# Refining a minibinder against a kinesin light chain

Let's begin with a tyrosine. It sits in a helix of our target, a kinesin light chain from Rotaria (possibly just one domain of it), and both helices of our 69-residue minibinder start out leaning on it.

Here is the target: MGEYSKALSSYERSLEIQKIALPPNHPGFATSYHNIGLVYNNMGEYSKALSSYERSLEIQKIALPPNHPDLAASYNNIGSVYDDMGEYSKALPYYEKAQDIWKKALPTNHPHIALVKSNIDNVKKKM

And here is the starting binder: MSAEEIKFIKFMEQQRRLLEELEEFLAEHEDSEKLSSESKEELKEIIKELAEALERINEEQIKKMRRRQ

Predicted complex (target, then binder):
């Protein structure tokens, strides 16, 4: 618990420094918000995880092309939060969106495609 | 390896990737007039603190995994 809070503080302080030198919506800010979301999800702070992932996704949609694989990572992780909350009917469309993007962006045998297929299959079993 | 262990390993990989990006940012701006000396020094300290926190998170998780055996 305490080490996760230290990591969050470090990420937020580093983000404020980066904002001094980088333009608004720089893709590095999306990386920071994404990692903050990962930390919150590991802590079980699901609402804060979703808010952080949504902030990351907002920046990515401005900064990246529409089928960029990092967009799929964001969608997969939002799906994972709903999955961890037991909200499987909400998780499934996010996983499917991640799958659609990764199938377009990555080679057929890429581990992310196997990952998101596993996530979809597991959620469907729980439904 | 369990699904929980795989998820944690990927979590740590993502955190270490961000740490690397912060190090790259600092290196790119070392000669920059956009950041003060104090901001550069503060970022160096933040990177050190983050690396230490991440290692402690990893060590604690490894201890938990061993206790489940």
């Amino acid at each position: 618990m305490g080490e996760y809070s230290k990591a969050l503080s470090s990420y937020e302080r580093s983000l404020e420094i980066q904002k001094i030198a980088l333009p608004p919506n720089h893709p590095g800010f999306a990386t920071s918000y994404h990692n903050i979301g990962l930390v919150y999800n590991n802590m079980g702070e699901y609402s804060k995880a979703l808010s952080s992932y949504e902030r990351s996704l907002e920046i990515q949609k401005i900064a990246l092309p529409p089928n960029h694989p990092d967009l799929a990572a964001s969608y997969n992780n939002i799906g994972s939060v709903y999955d961890d909350m037991g909200e499987y009917s909400k998780a499934l469309p996010y996983y499917e969106k991640a799958q659609d993007i990764w199938k377009k962006a990555l080679p057929t045998n890429h581990p992310h495609i196997a990952l998101v297929k596993s996530n979809i299959d597991n959620v469907k079993k729980k439904m | 390896m369990s699904a929980e262990e795989i998820k944690f390993i990927k979590f740590m990989e993502q955190q270490r990737r961000l740490l690397e990006e912060l190090e790259e940012f600092l290196a790119e701006h070392e000669d920059s007039e956009k950041l003060s000396s104090e901001s550069k020094e503060e970022l160096k300290e933040i990177i050190k603190e983050l690396a230490e926190a991440l290692e402690r998170i990893n060590e604690e998780q490894i201890k938990k995994m061993r206790r489940r055996q």

Every structure and every change in binding here is a computer prediction, with nothing measured at the bench. That tyrosine is the target's Y11, and we work across the surface around it, comparing each trial with the running best.

## Trial 1: L18→A

We start in the binder's first helix, where L18 rests against the target's Y11, S32 and N35. Trim it to alanine, and the modelled interaction gets stronger, so the mutation stays. A18 still reaches Y11 and N35. Perhaps leucine is too bulky for this partly polar spot.

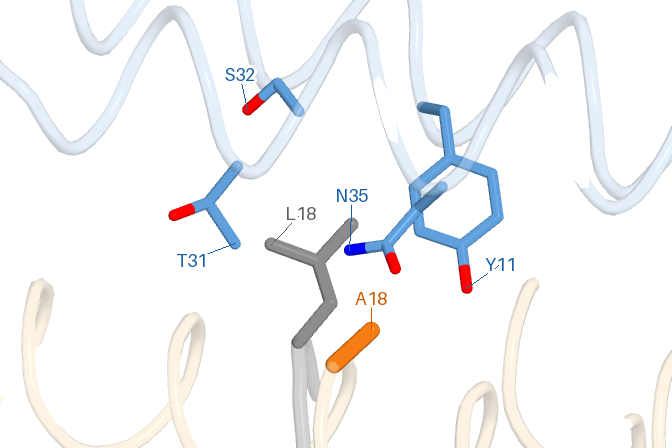
L18→A beside the target's Y11, S32 and N35, with the old side chain gray, the new one orange and target residues blue. Throughout, dashed lines are the polar contacts of just the one model drawn; a bond that most other predictions lack is treated as absent in the text.

## Trial 2: E21→R and L35→A

The binder's E21, in the first helix, only grazes the target's T31, while L35, in the binder's loop, lies against the target's I20 and A21. With both mutated, the modelled interaction gets weaker, and we keep neither. R21 settles onto T31, but A35 has no lasting contact. Losing the hydrophobic loop contact may be the cost, though we can't separate the two mutations.

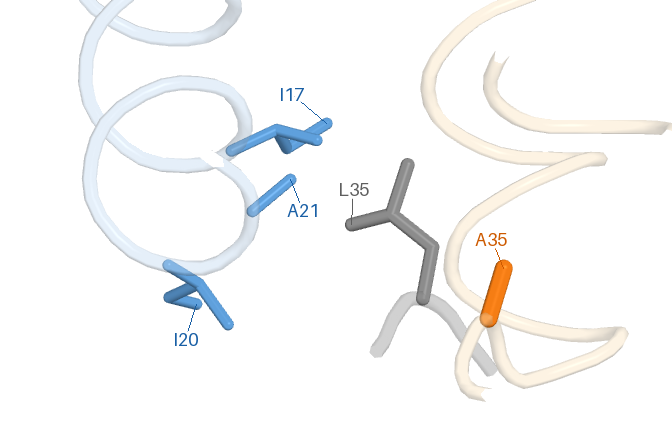
L35→A with the target's I17, I20 and A21.

## Trial 3: F11→L and R17→K

Both sit in the binder's first helix. F11 touches the target's Y4, L38, V39 and N42, and R17 has no stable partner. The pair strengthens the modelled interaction and joins the running best.

L11 keeps only L38, while K17 meets the target's T31 and forms a salt bridge with its D70. The binder's I6 and K10 also gain the target's L115, and binder positions 15 and 18 leave its Y11. The new charge pair may help, or the helix may seat better, but neither mutation can take the credit alone.

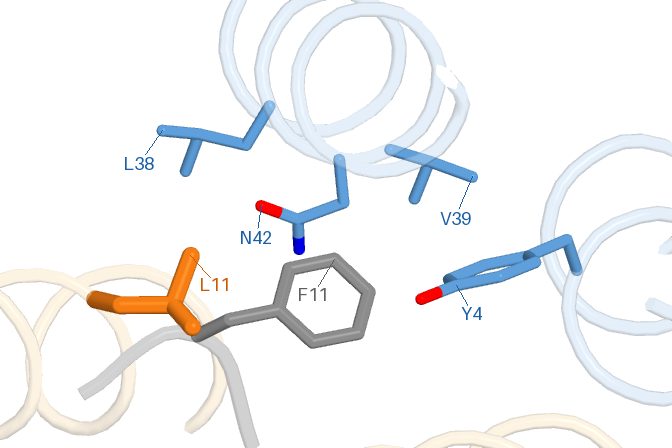
F11→L with the target's Y4, L38, V39 and N42.

## Trial 4: K10→M

Next door, the binder's K10 lies against the target's W102, H112 and L115. With methionine, the modelled interaction gets stronger, and we carry it forward. M10 keeps W102 and H112, and the binder's I6 picks up the target's P111. An uncharged, flexible chain probably suits those aromatic rings better than lysine does.

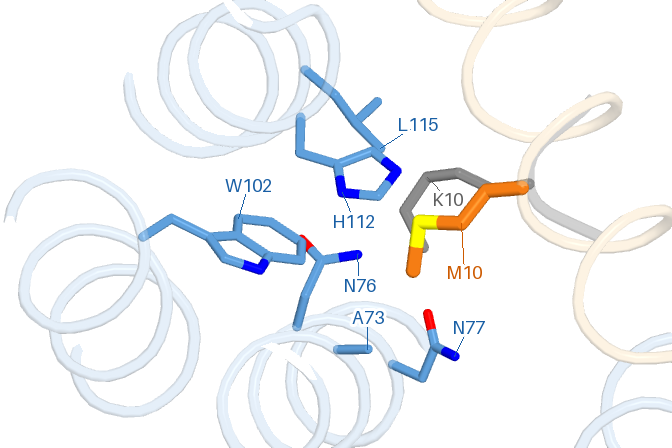
K10→M with the target's W102, H112 and L115.

## Trial 5: A3→I

Near the start of the first helix, the binder's A3 just brushes the target's L115 and S118. Isoleucine leaves the modelled interaction about the same, so alanine stays. I3 makes fuller contact with both, but the binder loses contacts with the target's S80 and L38, which may cancel the gain.

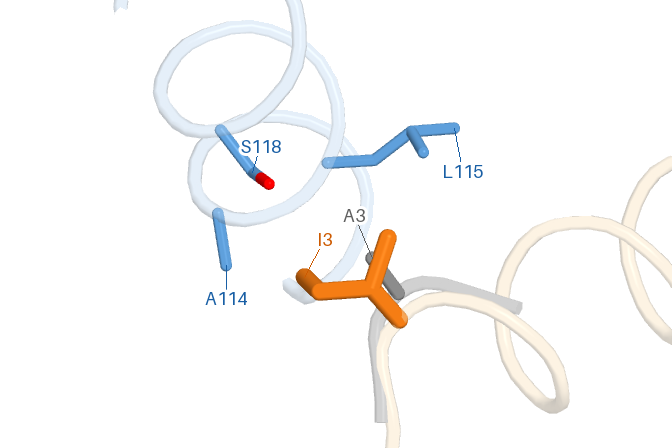
A3→I with the target's A114, L115 and S118.

## Trial 6: E42→Y

Over in the second helix, the binder's E42 leans on the target's I17. We see no real change in the modelled interaction with tyrosine, and the running best stands. Y42 keeps I17 and hydrogen-bonds to the target's R13, a bond that may be worth little in competition with water.

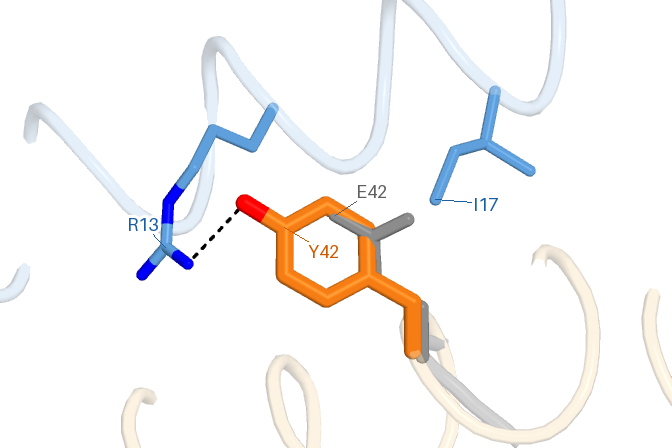
E42→Y with the target's R13 and I17.

## Trial 7: F25→Y

Late in the first helix, the binder's F25 covers the target's Q18, A21 and L22. What does adding a hydroxyl do? The modelled interaction holds level, so we keep phenylalanine. Y25 retains those contacts and hydrogen-bonds to the backbone of the target's I17, apparently to little benefit.

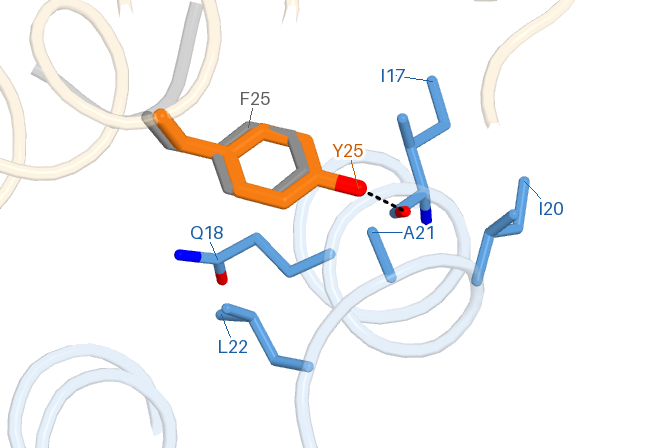
F25→Y with the target's I17, Q18, A21 and L22.

## Trial 8: E13→T

The binder's E13, in the first helix, hardly reaches the target's H112. Threonine makes little difference to the modelled interaction and is set aside. T13 has no persistent contact, which suggests this position contributes little.

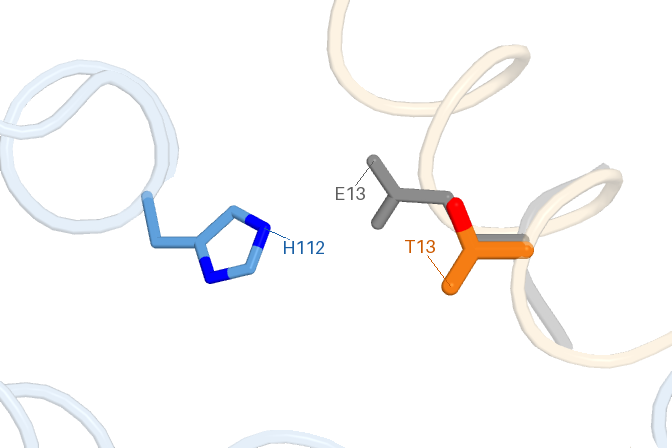
E13→T with the target's H112.

## Trial 9: Q15→I

Two residues along, the binder's Q15 makes a backbone hydrogen bond to the target's N35. Put isoleucine there, and the modelled interaction gets far weaker, so glutamine stays.

I15 only skims the target's Y11 and N35. The backbone bond is gone, as is the bond from the binder's K7 to the target's S80. How can a side chain disturb a backbone bond? Plausibly, a branched, nonpolar group fits poorly beside N35 and shifts the helix.

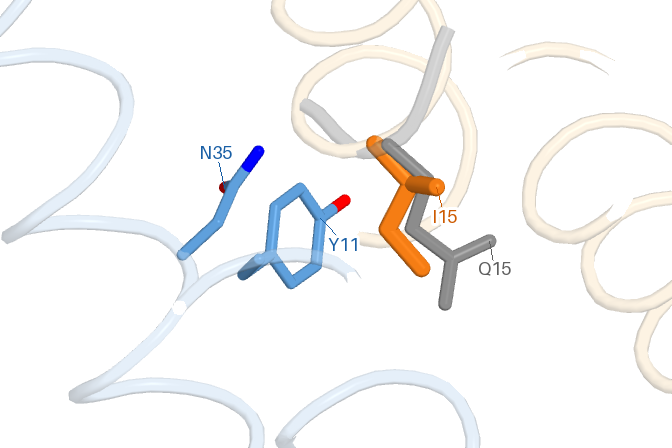
Q15→I with the target's Y11 and N35.

## Trial 10: Q14→A

The neighbouring binder residue, Q14, rests on the target's H34 and L38 and also makes a backbone hydrogen bond to its N35. With alanine, the modelled interaction is essentially unchanged, as is the running best. A14 gives up the packing but keeps the bond, so the glutamine side chain looks dispensable.

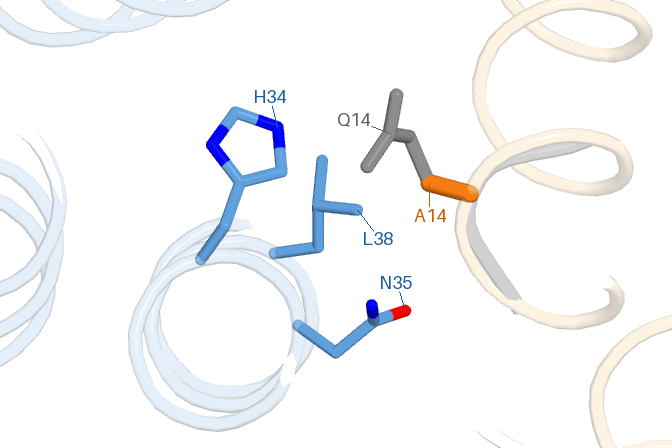
Q14→A with the target's H34, N35 and L38.

## Trial 11: A53→S

In the second helix, the binder's A53 sits against the target's A7. Serine neither strengthens nor weakens the modelled interaction appreciably, and we leave it behind. S53 keeps A7 and adds a hydrogen bond to the target's E3, which may merely replace bonds to water.

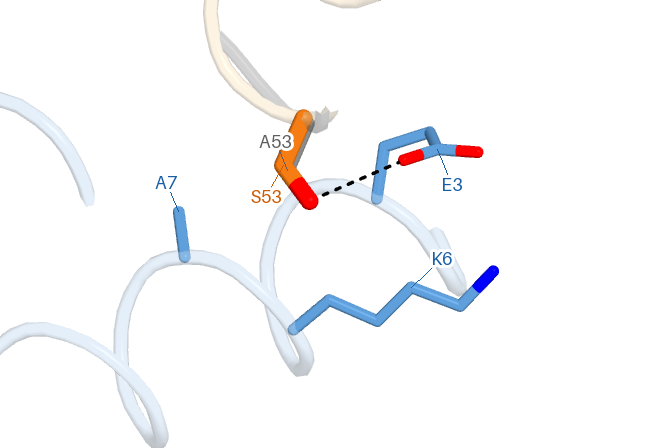
A53→S with the target's E3, K6 and A7.

## Trial 12: A3→P

We return to the binder's A3 and its faint contact with the target's L115 and S118. The modelled interaction comes out much the same with proline, so alanine remains. P3 rests on S118. Proline is probably tolerated because a helix's first turn doesn't need its backbone NH.

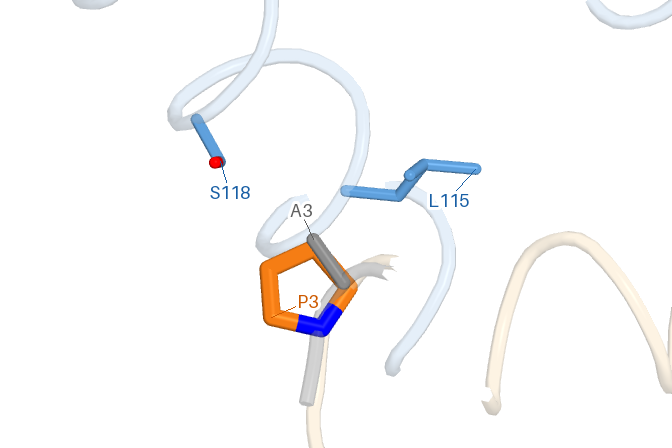
A3→P with the target's L115 and S118.

## Trial 13: Q14→A and F25→I

Now we shrink two side chains in the binder's first helix. Q14 contacts the target's H34, N35 and L38, and F25 its Q18, A21 and L22. The modelled interaction stays about level, and neither mutation is kept. I25 holds only L22, while A14 preserves the backbone bond to N35. The aromatic ring seems unnecessary, at least in this pairing.

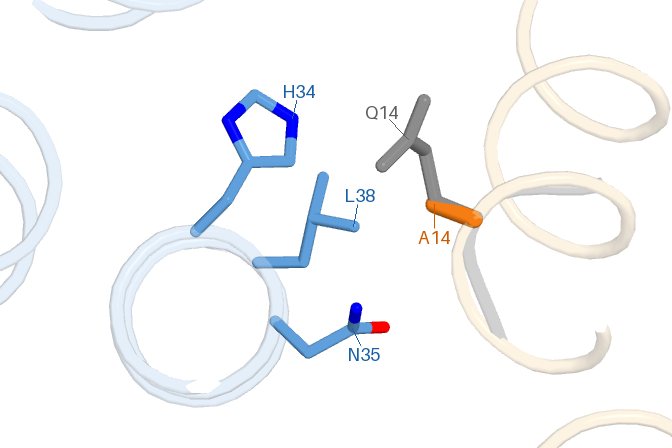
Q14→A with the target's H34, N35 and L38.

## Trial 14: L35→I

In the running best, the binder's loop residue L35 touches the target's I17 and I20. Its isomer gives a modelled interaction of similar strength, and leucine stays. I35 moves over to the target's A21, so one hydrophobic contact may be standing in for another.

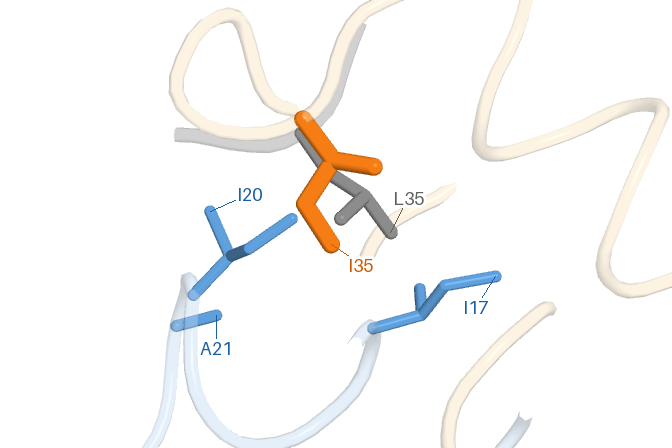
L35→I with the target's I17, I20 and A21.

## Trial 15: K7→R

Back in the first helix, the binder's K7 hydrogen-bonds to the target's S80. With arginine, the modelled interaction hardly moves, so we keep lysine. R7 retains the bond, forms a salt bridge with the target's D84 and touches its L115. The contacts don't explain why that brings no gain.

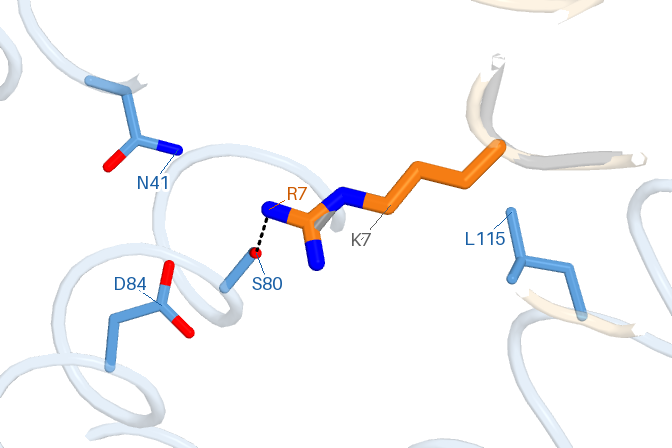
K7→R with the target's S80, D84 and L115.

## Trial 16: S39→P

Early in the second helix, the binder's S39 lightly touches the target's I17 and I20. Proline leaves the modelled interaction roughly where it is, and isn't carried forward. P39 rests on I20, perhaps too small an addition to matter.

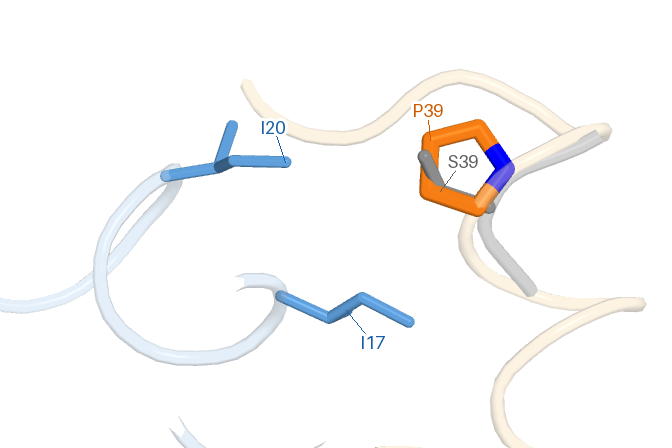
S39→P with the target's I17 and I20.

## Trial 17: L50→Y and I57→W

Further along that helix, the binder's L50 lies on the target's A7, S10 and Y11, and I57 on its E3 and Y4. Make both aromatic, and the modelled interaction gets much weaker. We keep neither.

Y50 hydrogen-bonds to the target's N35, and W57 contacts its Y4 and N42. Meanwhile, the binder's Q14 and Q15 both lose their backbone bonds to N35. The larger rings may be displacing the first helix, though we can't say which is responsible.

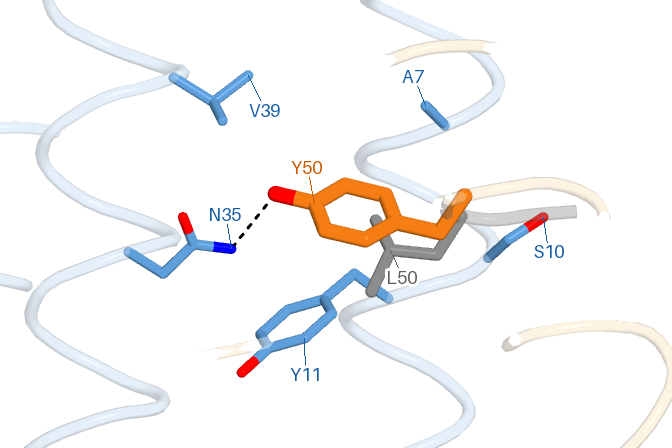
L50→Y with the target's A7, S10, Y11 and N35.

## The overall best: L18→A, F11→L, R17→K and K10→M

With these four mutations, the modelled interaction is far stronger than at the start, and the interface is predicted with confidence.

Here is the final binder: MSAEEIKFIMLMEQQRKALEELEEFLAEHEDSEKLSSESKEELKEIIKELAEALERINEEQIKKMRRRQ

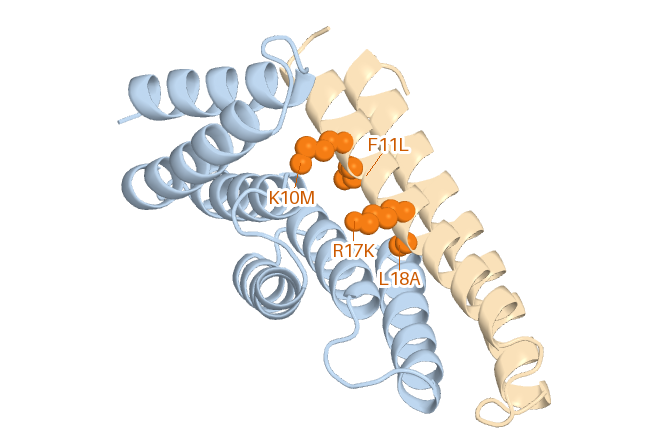
The whole final complex, with the target pale blue, the binder pale orange and the mutated side chains as orange spheres.

So what does this target want? Along the binder's first helix, the predictions favor methionine at 10, against the target's W102 and H112, and a small residue at 18. They also favor leucine at 11 together with lysine at 17, facing the target's L38 and D70 respectively. Glutamine is preferred to isoleucine at 15, where the binder's backbone, as at 14, bonds to the target's N35.

The binder's hydrophobic L22, L35, L43, I46, L50 and I57 cover the target's helix from E3 to I20, flanked by salt bridges from the binder's E49 and R56. Most of these are never varied alone, so their importance is inferred from the structure.

Extra contacts around the edges earn little in the predictions. What they argue against is shortening binder residue 35 alongside arginine at 21 and, above all, isoleucine at 15 or paired large aromatics at 50 and 57. Both large setbacks come with lost backbone bonding to the target's N35, so the predictions favor keeping the first helix seated there.